# A nanobody against a bacterial heme-binding protein

The target is a heme-binding protein from Pseudomonadota.

Target sequence: MKTLLPLTLLAASLPALAAQPDILPVKQIGLELARDIAMASVEACRKDGYNVSAVVIDRAGNLQVAMRDSLAARHTLEIAERKAGMAVMSGSDSGEFRATRADIRPELNPINGLIVMDGALPIRAAGSLIGAVGVSGAPGGDKDRACAAAALSKVEERLEFAM

Starting nanobody, numbered sequentially along the chain: QVQLQESGGGLVQAGGSLRLSCAVSGSTSNIFSLDWYRQAPGKQRELVASLIFDIETDYADSVKGRFTITRDNAKNTVYLQMNSLKPEDTAVYYCHAQRFLAPRSFKGVDYWGQGTQVTVSS

Backbone model:
């Protein structure tokens, strides 16, 4: 006589997705990395003969580092910061945002800390947005962006392997 | 409060040049942007050139290297120098200014000129 034991199927309940904790850990850019990005941006533009300001802001849009090359015009500091603000707010290249959302430029440009212009890039560490770099003073926002891109390339390993 | 008057439009052959002028008058304090827009028939109005905080220029990709925005503060006039004109540059060109409404405001005030026609024949 064959005796078959019933196989009891153990239903494993999937854990419910937890609500966000009351306090969220947030990655912040460190001062030394922000300084090095700002300085590398200025240096990259110098190689092309441009006197610029470079500004790094954190993820919340707060000024972290501002650098003005000695011959860059005073207002390039404010323009660079506003470009960086656009990159943090959108999470994208400020030139890309300008290309796709020029229709709301008149609404955004008067807002303190924003300007719809090319010349800023988001800073990402291991996929996380940690800030942005903005550049102003080259003869075109595309040239400002190229200086920022060169700076980010120089620190690429520090961004990729950040803990 | 701000009045803008364009001039200098007209008919020009492809490859030619024109200079547009925008006379700026009225209450000009706190103007942070002086701009040129254009609108071709059946198209949306598009940005051509901007002068921001009187120092930084921004250009549409389609006009970069061909158009130059400048300002003469003594004459209170903004210029658009248009070189190497193409038939696709045919449009009504508008002068635009934007100023802050008040300190710490998140609103700007926009001013538009009446427009000047530019026609580029092949």
């Amino acid at each position: 006589m064959k005796t078959l034991l019933p196989l009891t199927l153990l239903a494993a309940s999937l854990p419910a997705l937890a609500a966000q904790p009351d306090i969220l850990p947030v990655k912040q850019i460190g001062l030394e990395l922000a300084r090095d990005i700002a300085m590398a941006s200025v240096e990259a533009c110098r190689k092309d003969g441009y006197n610029v300001s470079a500004v790094v802001i954190d993820r919340a849009g707060n000024l972290q580092v501002a650098m003005r090359d000695s011959l860059a015009a005073r207002h390039t500091l404010e323009i660079a910061e506003r470009k960086a603000g656009m990159a943090v707010m959108s999470g994208s290249d400020s030139g890309e945002f300008r290309a796709t959302r020029a229709d709301i430029r008149p609404e955004l440009n008067p807002i303190n800390g924003l300007i719809v212009m090319d010349g800023a890039l988001p800073i990402r560490a291991a996929g996380s947005l940690i800030g942005a770099v903005g550049v102003s003073g080259a003869p075109g926002g595309d040239k400002d962006r190229a200086c920022a891109a060169a700076a980010l390339s120089k620190v690429e390993e520090r961004l990729e392997f950040a803990m | 409060q701000v009045q803008l008057q364009e001039s200098g439009g007209g008919l020009v052959q492809a490859g030619g040049s024109l200079r547009l002028s925008c006379a700026v008058s009225g209450s000009t304090s706190n103007i942070f942007s002086l701009d040129w827009y254009r609108q071709a028939p059946g198209k949306q109005r598009e940005l051509v050139a901007s002068l921001i905080f009187d120092i930084e220029t921004d250009y549409a990709d389609s006009v970069k290297g061909r158009f130059t925005i400048t300002r003469d503060n003594a004459k209170n006039t903004v210029y658009l120098q248009m070189n190497s004109l193409k038939p696709e540059d045919t449009a009504v060109y508008y002068c635009h200014a934007q100023r802050f409404l008040a300190p710490r405001s998140f609103k700007g005030v926009d001013y538009w000129g009446q427009g000047t026609q530019v026609t580029v024949s092949s």

All structures and outcomes here are computed, and none has been confirmed by experiment.

## The binding loops and position 50

The Phe32→Tyr, Phe53→Glu and Glu56→Met variant is predicted to bind far more weakly than the starting nanobody, which remains the incumbent. It has no reliable pose to inspect. In the incumbent, CDR1's Phe32 touches target Asn109 and Pro110. In CDR2, Phe53 lies against target His75, Glu78 and Ile79, while Glu56 forms a salt bridge with target Lys83. Placing an acid beside Glu78 and removing the partner of Lys83 could both be costly.

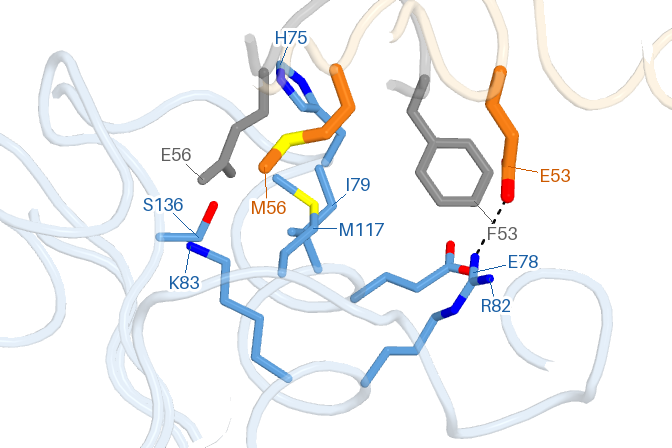
Glu56→Met and Phe53→Glu near target His75, Glu78, Ile79 and Lys83, with old side chains gray, new ones orange and target residues blue. Each close-up shows one of several predicted models, with close polar atoms joined by dashes; the text counts only contacts that most of the models share.

With Gln98→Asn, Phe106→Tyr and Asp110→Ser in CDR3, the binder is predicted to outperform the incumbent by a wide margin, and replaces it. Asn98 stays against target Pro110 but gives up the glutamine's hydrogen bond to target Pro106. Tyr106 trades contact with target Ile111 for a backbone hydrogen bond to target Asn112, which binder Ser105 now also engages. Ser110, like the aspartate, only grazes the target. The loop may be better seated, though no single change can take the credit.

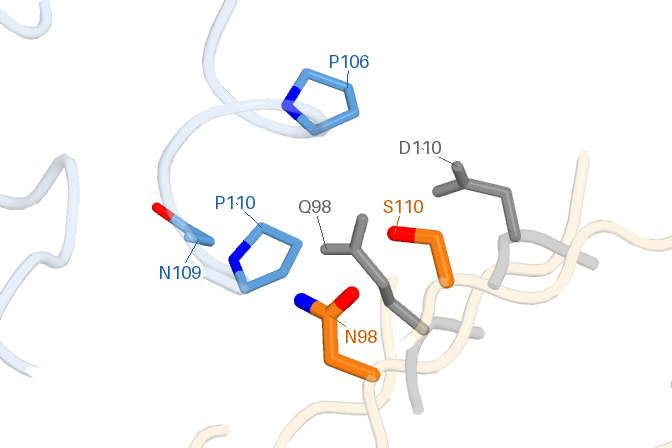
Gln98→Asn and Asp110→Ser beside target Pro106, Asn109 and Pro110.

Against the target, Ser50→Gly in CDR2 and Val109→Glu in CDR3 make for a better predicted binder, and both are carried forward. Gly50 lacks the serine's hydrogen bond to target Arg105, but binder Asp35 regains a salt bridge to that arginine which the previous design had lost. Removing the side chain may let the charges meet. Binder position 109 has no lasting contact before or after, so its share is unknown.

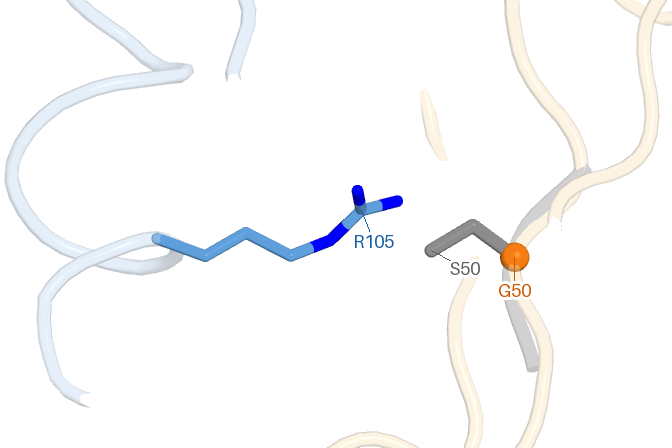
Ser50→Gly beside target Arg105.

The binder bearing Gly50→Ser, Asn98→Gln and Gly108→Thr is predicted to fall far short of the incumbent and is dropped. The model cannot place it with confidence. Two changes restore starting residues, while the third replaces a CDR3 glycine whose backbone hydrogen-bonds to that of target Pro110. A branched threonine may not allow that close approach.

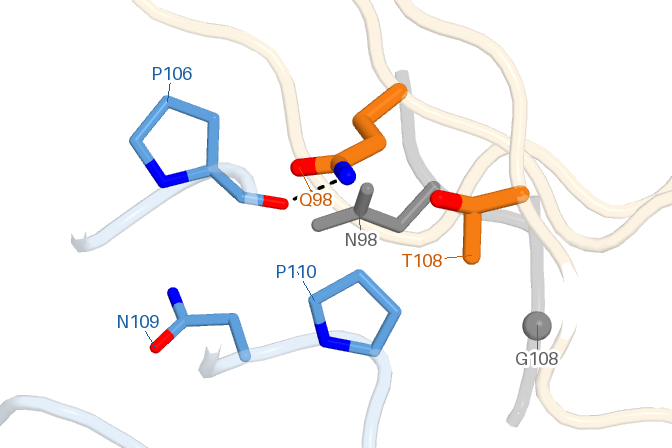
Asn98→Gln and Gly108→Thr near target Pro106, Asn109 and Pro110.

## Around target Asn112 and Ile115

The Ala102→Gly variant is a stronger predicted binder than the incumbent and takes its place. The CDR3 alanine has no persistent contact, whereas the glycine makes a backbone hydrogen bond to target Asn112. Binder Phe32 also settles against target Arg82. Glycine can adopt backbone angles that other residues resist, which plausibly lets the loop turn toward Asn112.

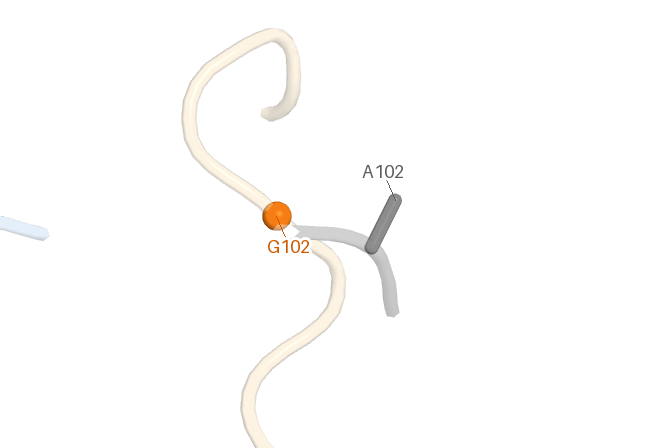
Ala102→Gly, with no target residue close enough to be drawn.

With Ile52→Asn and Tyr106→Asp in place, the binder is predicted to underperform the incumbent badly and is set aside. In CDR2, Ile52 rests on a hydrophobic patch formed by target Ile79, Ile115 and Met117. Asn52 loses Ile79 and hydrogen-bonds to target Arg105, while binder Asp58 loses its salt bridge to that arginine. Asp106 lacks the tyrosine's backbone bond to target Asn112. The new polar contact seems a poor exchange for these losses.

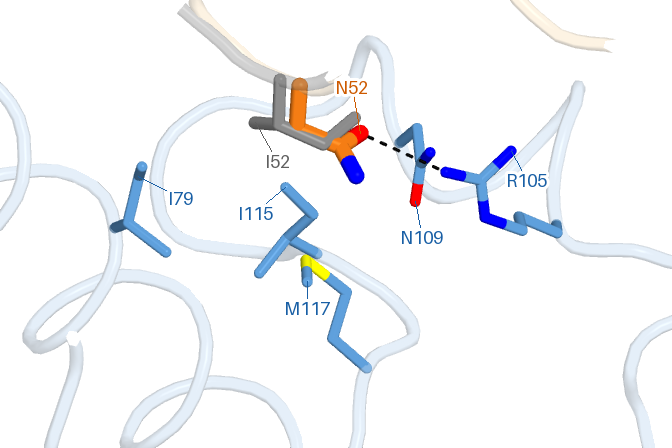
Ile52→Asn among target Ile79, Arg105, Ile115 and Met117.

## Target Arg98, Arg105 and the neighboring prolines

Asp58→Ser and Tyr106→Phe make for a much worse predicted binder, and the incumbent stays. No dependable pose emerges. In the incumbent, CDR2's Asp58 forms salt bridges with target Arg98 and Arg105, which a neutral serine cannot reproduce. Tyr106 bonds to target Asn112 through its backbone, which phenylalanine shares, so the lost charge is the likelier cause.

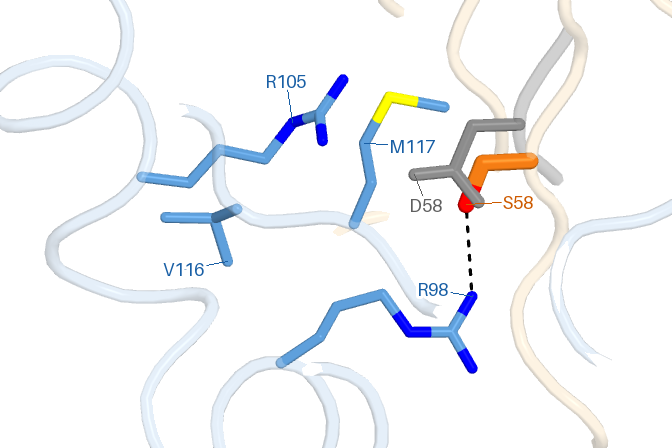
Asp58→Ser near target Arg98, Arg105 and Met117.

The binder bearing Asp58→Glu and Ser110→Asn is expected to bind far less well than the incumbent and is not kept. Glu58 preserves the salt bridges and the contact with target Met117. Asn110 only brushes target Pro106, yet other contacts shift: binder Ser105 loses its bond to target Asn112, and Phe32 moves from target Arg82 to Asn109 and Pro110. Keeping the charge at position 58 is evidently not enough in this combination.

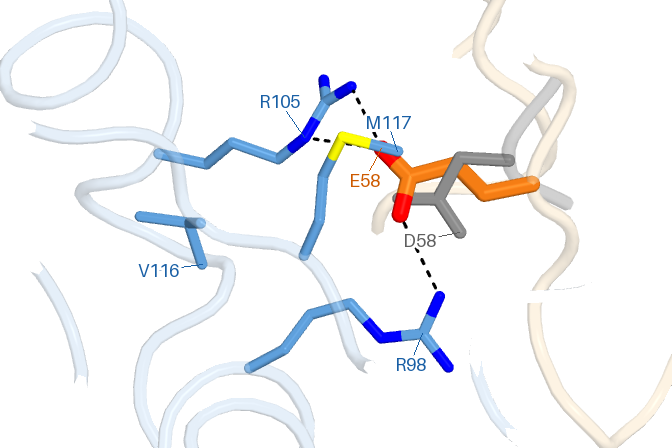
Asp58→Glu near target Arg98, Arg105 and Met117.

The variant with Ser110→Asn alone is a far weaker predicted binder than the incumbent and is also discarded. Where serine hardly touches the target, asparagine presses on target Pro106 and hydrogen-bonds to its backbone. However, binder Ser105 again loses target Asn112, Phe32 shifts as before, and binder Lys107 leaves target Pro110. The larger side chain appears to unseat CDR3. It could account for the previous result too, leaving Glu58 unjudged.

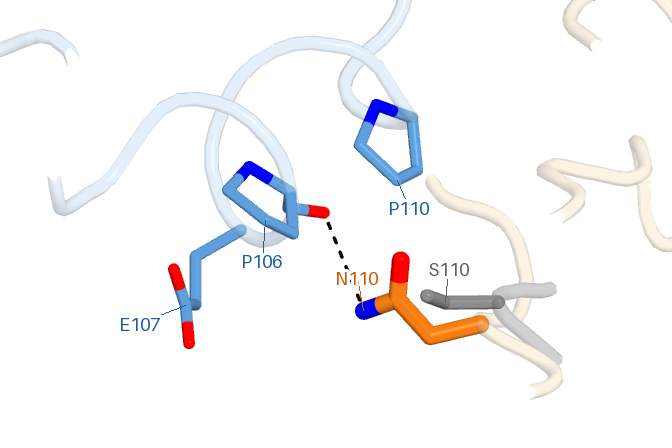
Ser110→Asn beside target Pro106, Glu107 and Pro110.

With Asp58→Gln and Asn98→Leu, the binder is predicted to trail the incumbent by a large margin, so neither change is retained. Leu98 touches target Pro110 as the asparagine does. Gln58 replaces the aspartate's salt bridges with a hydrogen bond to target Arg105, and binder Asp35 and Tyr37 lose their polar links to that arginine. Binder Asp61 picks up target Arg98, apparently without compensating. As with serine, a neutral residue at position 58 seems ill suited to this basic site.

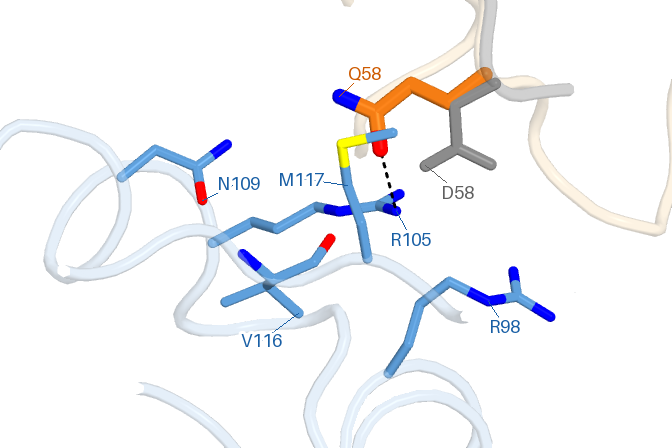
Asp58→Gln near target Arg98, Arg105 and Met117.

## The helix from His75 to Lys83 and its surroundings

Gly50→Lys, Phe53→Val and Gly102→Ala make for a far poorer predicted binder, leaving the incumbent in place. Lys50 brings bulk and positive charge to a site next to target Arg105, and the bonds from binder Asp35 and Tyr37 to that arginine disappear. Val53 reaches target His75 but no longer Glu78 or Ile79. Ala102 forfeits the backbone bond to target Asn112. Any of these could contribute.

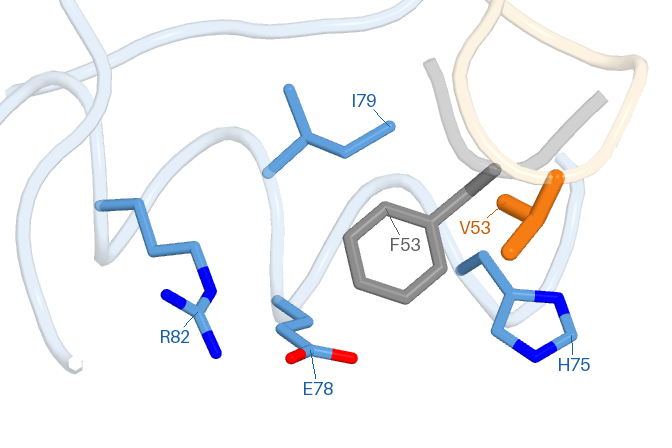
Phe53→Val near target His75, Glu78, Ile79 and Arg82.

The binder bearing Phe53→Trp and Glu56→Leu is predicted to do far worse than the incumbent and is dropped. Its position on the target is uncertain. Tryptophan may be too large for the phenylalanine's place on the helix. Leucine, like methionine earlier, cannot supply the glutamate's salt bridge to target Lys83 or its hydrogen bond to target Ser136. Those bonds may outweigh any repulsion from nearby target Asp144, though position 56 never changes alone.

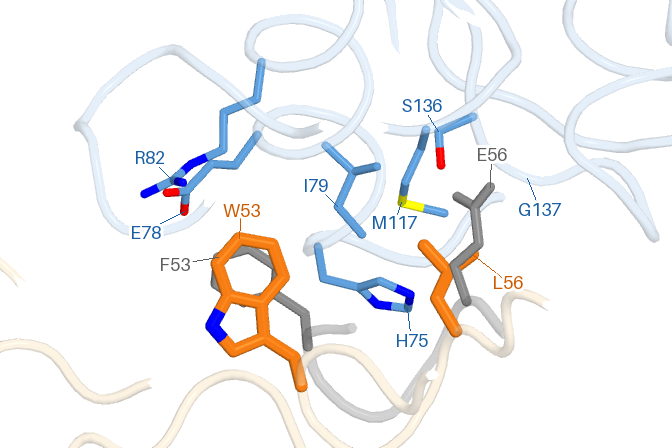
Glu56→Leu and Phe53→Trp near target His75, Glu78, Ile79, Met117 and Ser136.

The Phe32→Glu, Gly102→Arg and Tyr106→Phe variant is a much weaker predicted binder than the incumbent, which stands. Glu32 replaces the ring's contact with target Arg82 by a salt bridge, but sits near the like charge of target Glu78. Binder Arg104 meets the reverse problem, pairing with Glu78 while approaching Arg82. Arg102 loses the bond to target Asn112, whereas Phe106 keeps its own, and binder Lys107 leaves target Pro110 and Ile111. Charges seem hard to place beside this mixed pair.

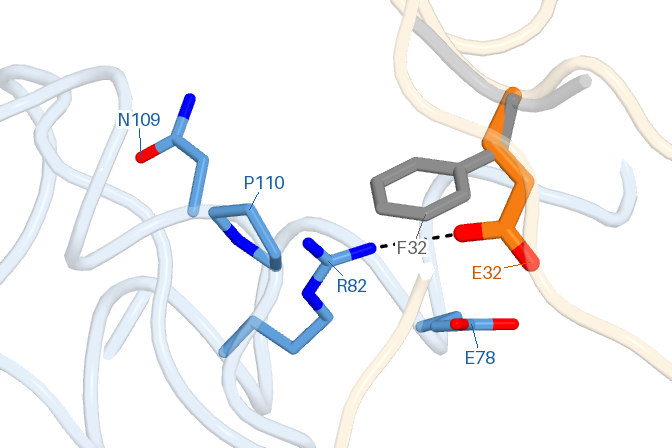
Phe32→Glu near target Glu78, Arg82, Asn109 and Pro110.

With Ile52→Trp and Lys107→Val, the binder falls well below the incumbent in predicted binding and is set aside. Trp52 keeps target Ile115 and Met117 but exchanges Ile79 for Asn109, and binder Asp35 and Tyr37 lose their bonds to target Arg105. The large ring may wedge the surfaces apart. In CDR3, the shorter Val107 touches target Pro110 but misses Ile111, which the lysine reaches.

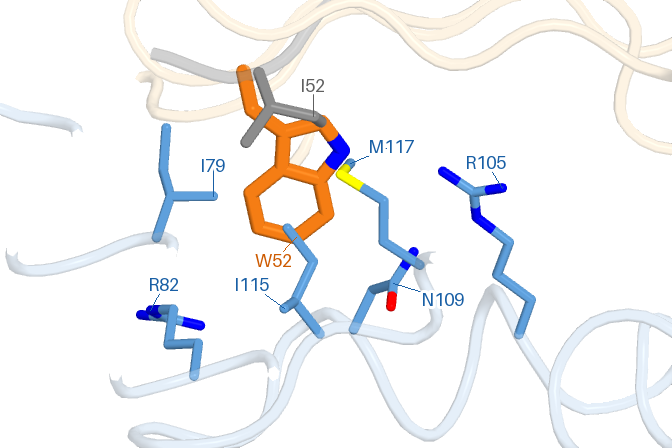
Ile52→Trp among target Ile79, Arg105, Asn109, Ile115 and Met117.

Phe32→Tyr, Asp35→Lys and Ile52→Leu make for a far worse predicted binder, and none is adopted. There is no trustworthy pose. The changes at positions 32 and 52 are chemically mild, although they may disturb the fit against target Arg82 and the hydrophobic patch. The charge reversal in CDR1 is the main suspect, since it puts a lysine where Asp35 pairs with target Arg105.

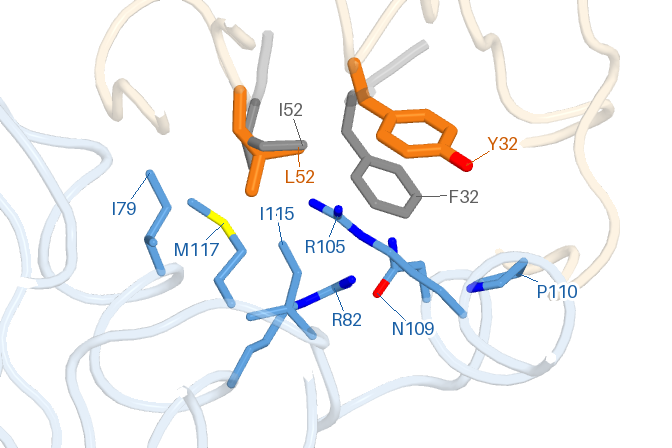
Ile52→Leu and Phe32→Tyr near target Ile79, Arg82, Pro110, Ile115 and Met117.

## The interface as a whole

The best design overall carries Ser50→Gly, Gln98→Asn, Ala102→Gly, Phe106→Tyr, Val109→Glu and Asp110→Ser. It has a confidently modelled interface and is predicted to bind far better than the starting nanobody.

Its sequence: QVQLQESGGGLVQAGGSLRLSCAVSGSTSNIFSLDWYRQAPGKQRELVAGLIFDIETDYADSVKGRFTITRDNAKNTVYLQMNSLKPEDTAVYYCHANRFLGPRSYKGESYWGQGTQVTVSS

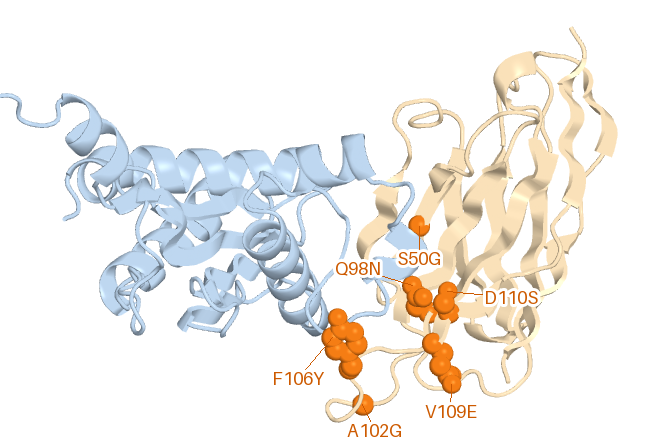
The whole final complex, with the target pale blue, the binder pale orange and side chains that differ from the start as orange spheres.

The predictions favor acids facing the target's basic residues: binder Asp35 at Arg105, Asp58 at Arg98 and Arg105, and Glu56 at Lys83. Binder Tyr37 adds a hydrogen bond to Arg105, and Gly50 seems to leave it room. They also favor closely fitted nonpolar side chains, with binder Ile52 on target Ile79, Ile115 and Met117, Phe53 and Ile55 along the helix at target His75 and Ile79, and Phe32 against target Arg82.

In CDR3, they favor a loop whose backbone can bond to target Pro110 and Asn112, with glycine at binder positions 102 and 108 and a small serine at 110. Only Gly102 and Ser110 rest on single changes; the other preferences are inferred from contacts and combined changes. The predictions argue against neutralizing or reversing the acids, making position 52 polar or bulky, adding charge beside target Glu78 and Arg82, and gaining a side-chain hydrogen bond at the expense of the loop's hold on Asn112.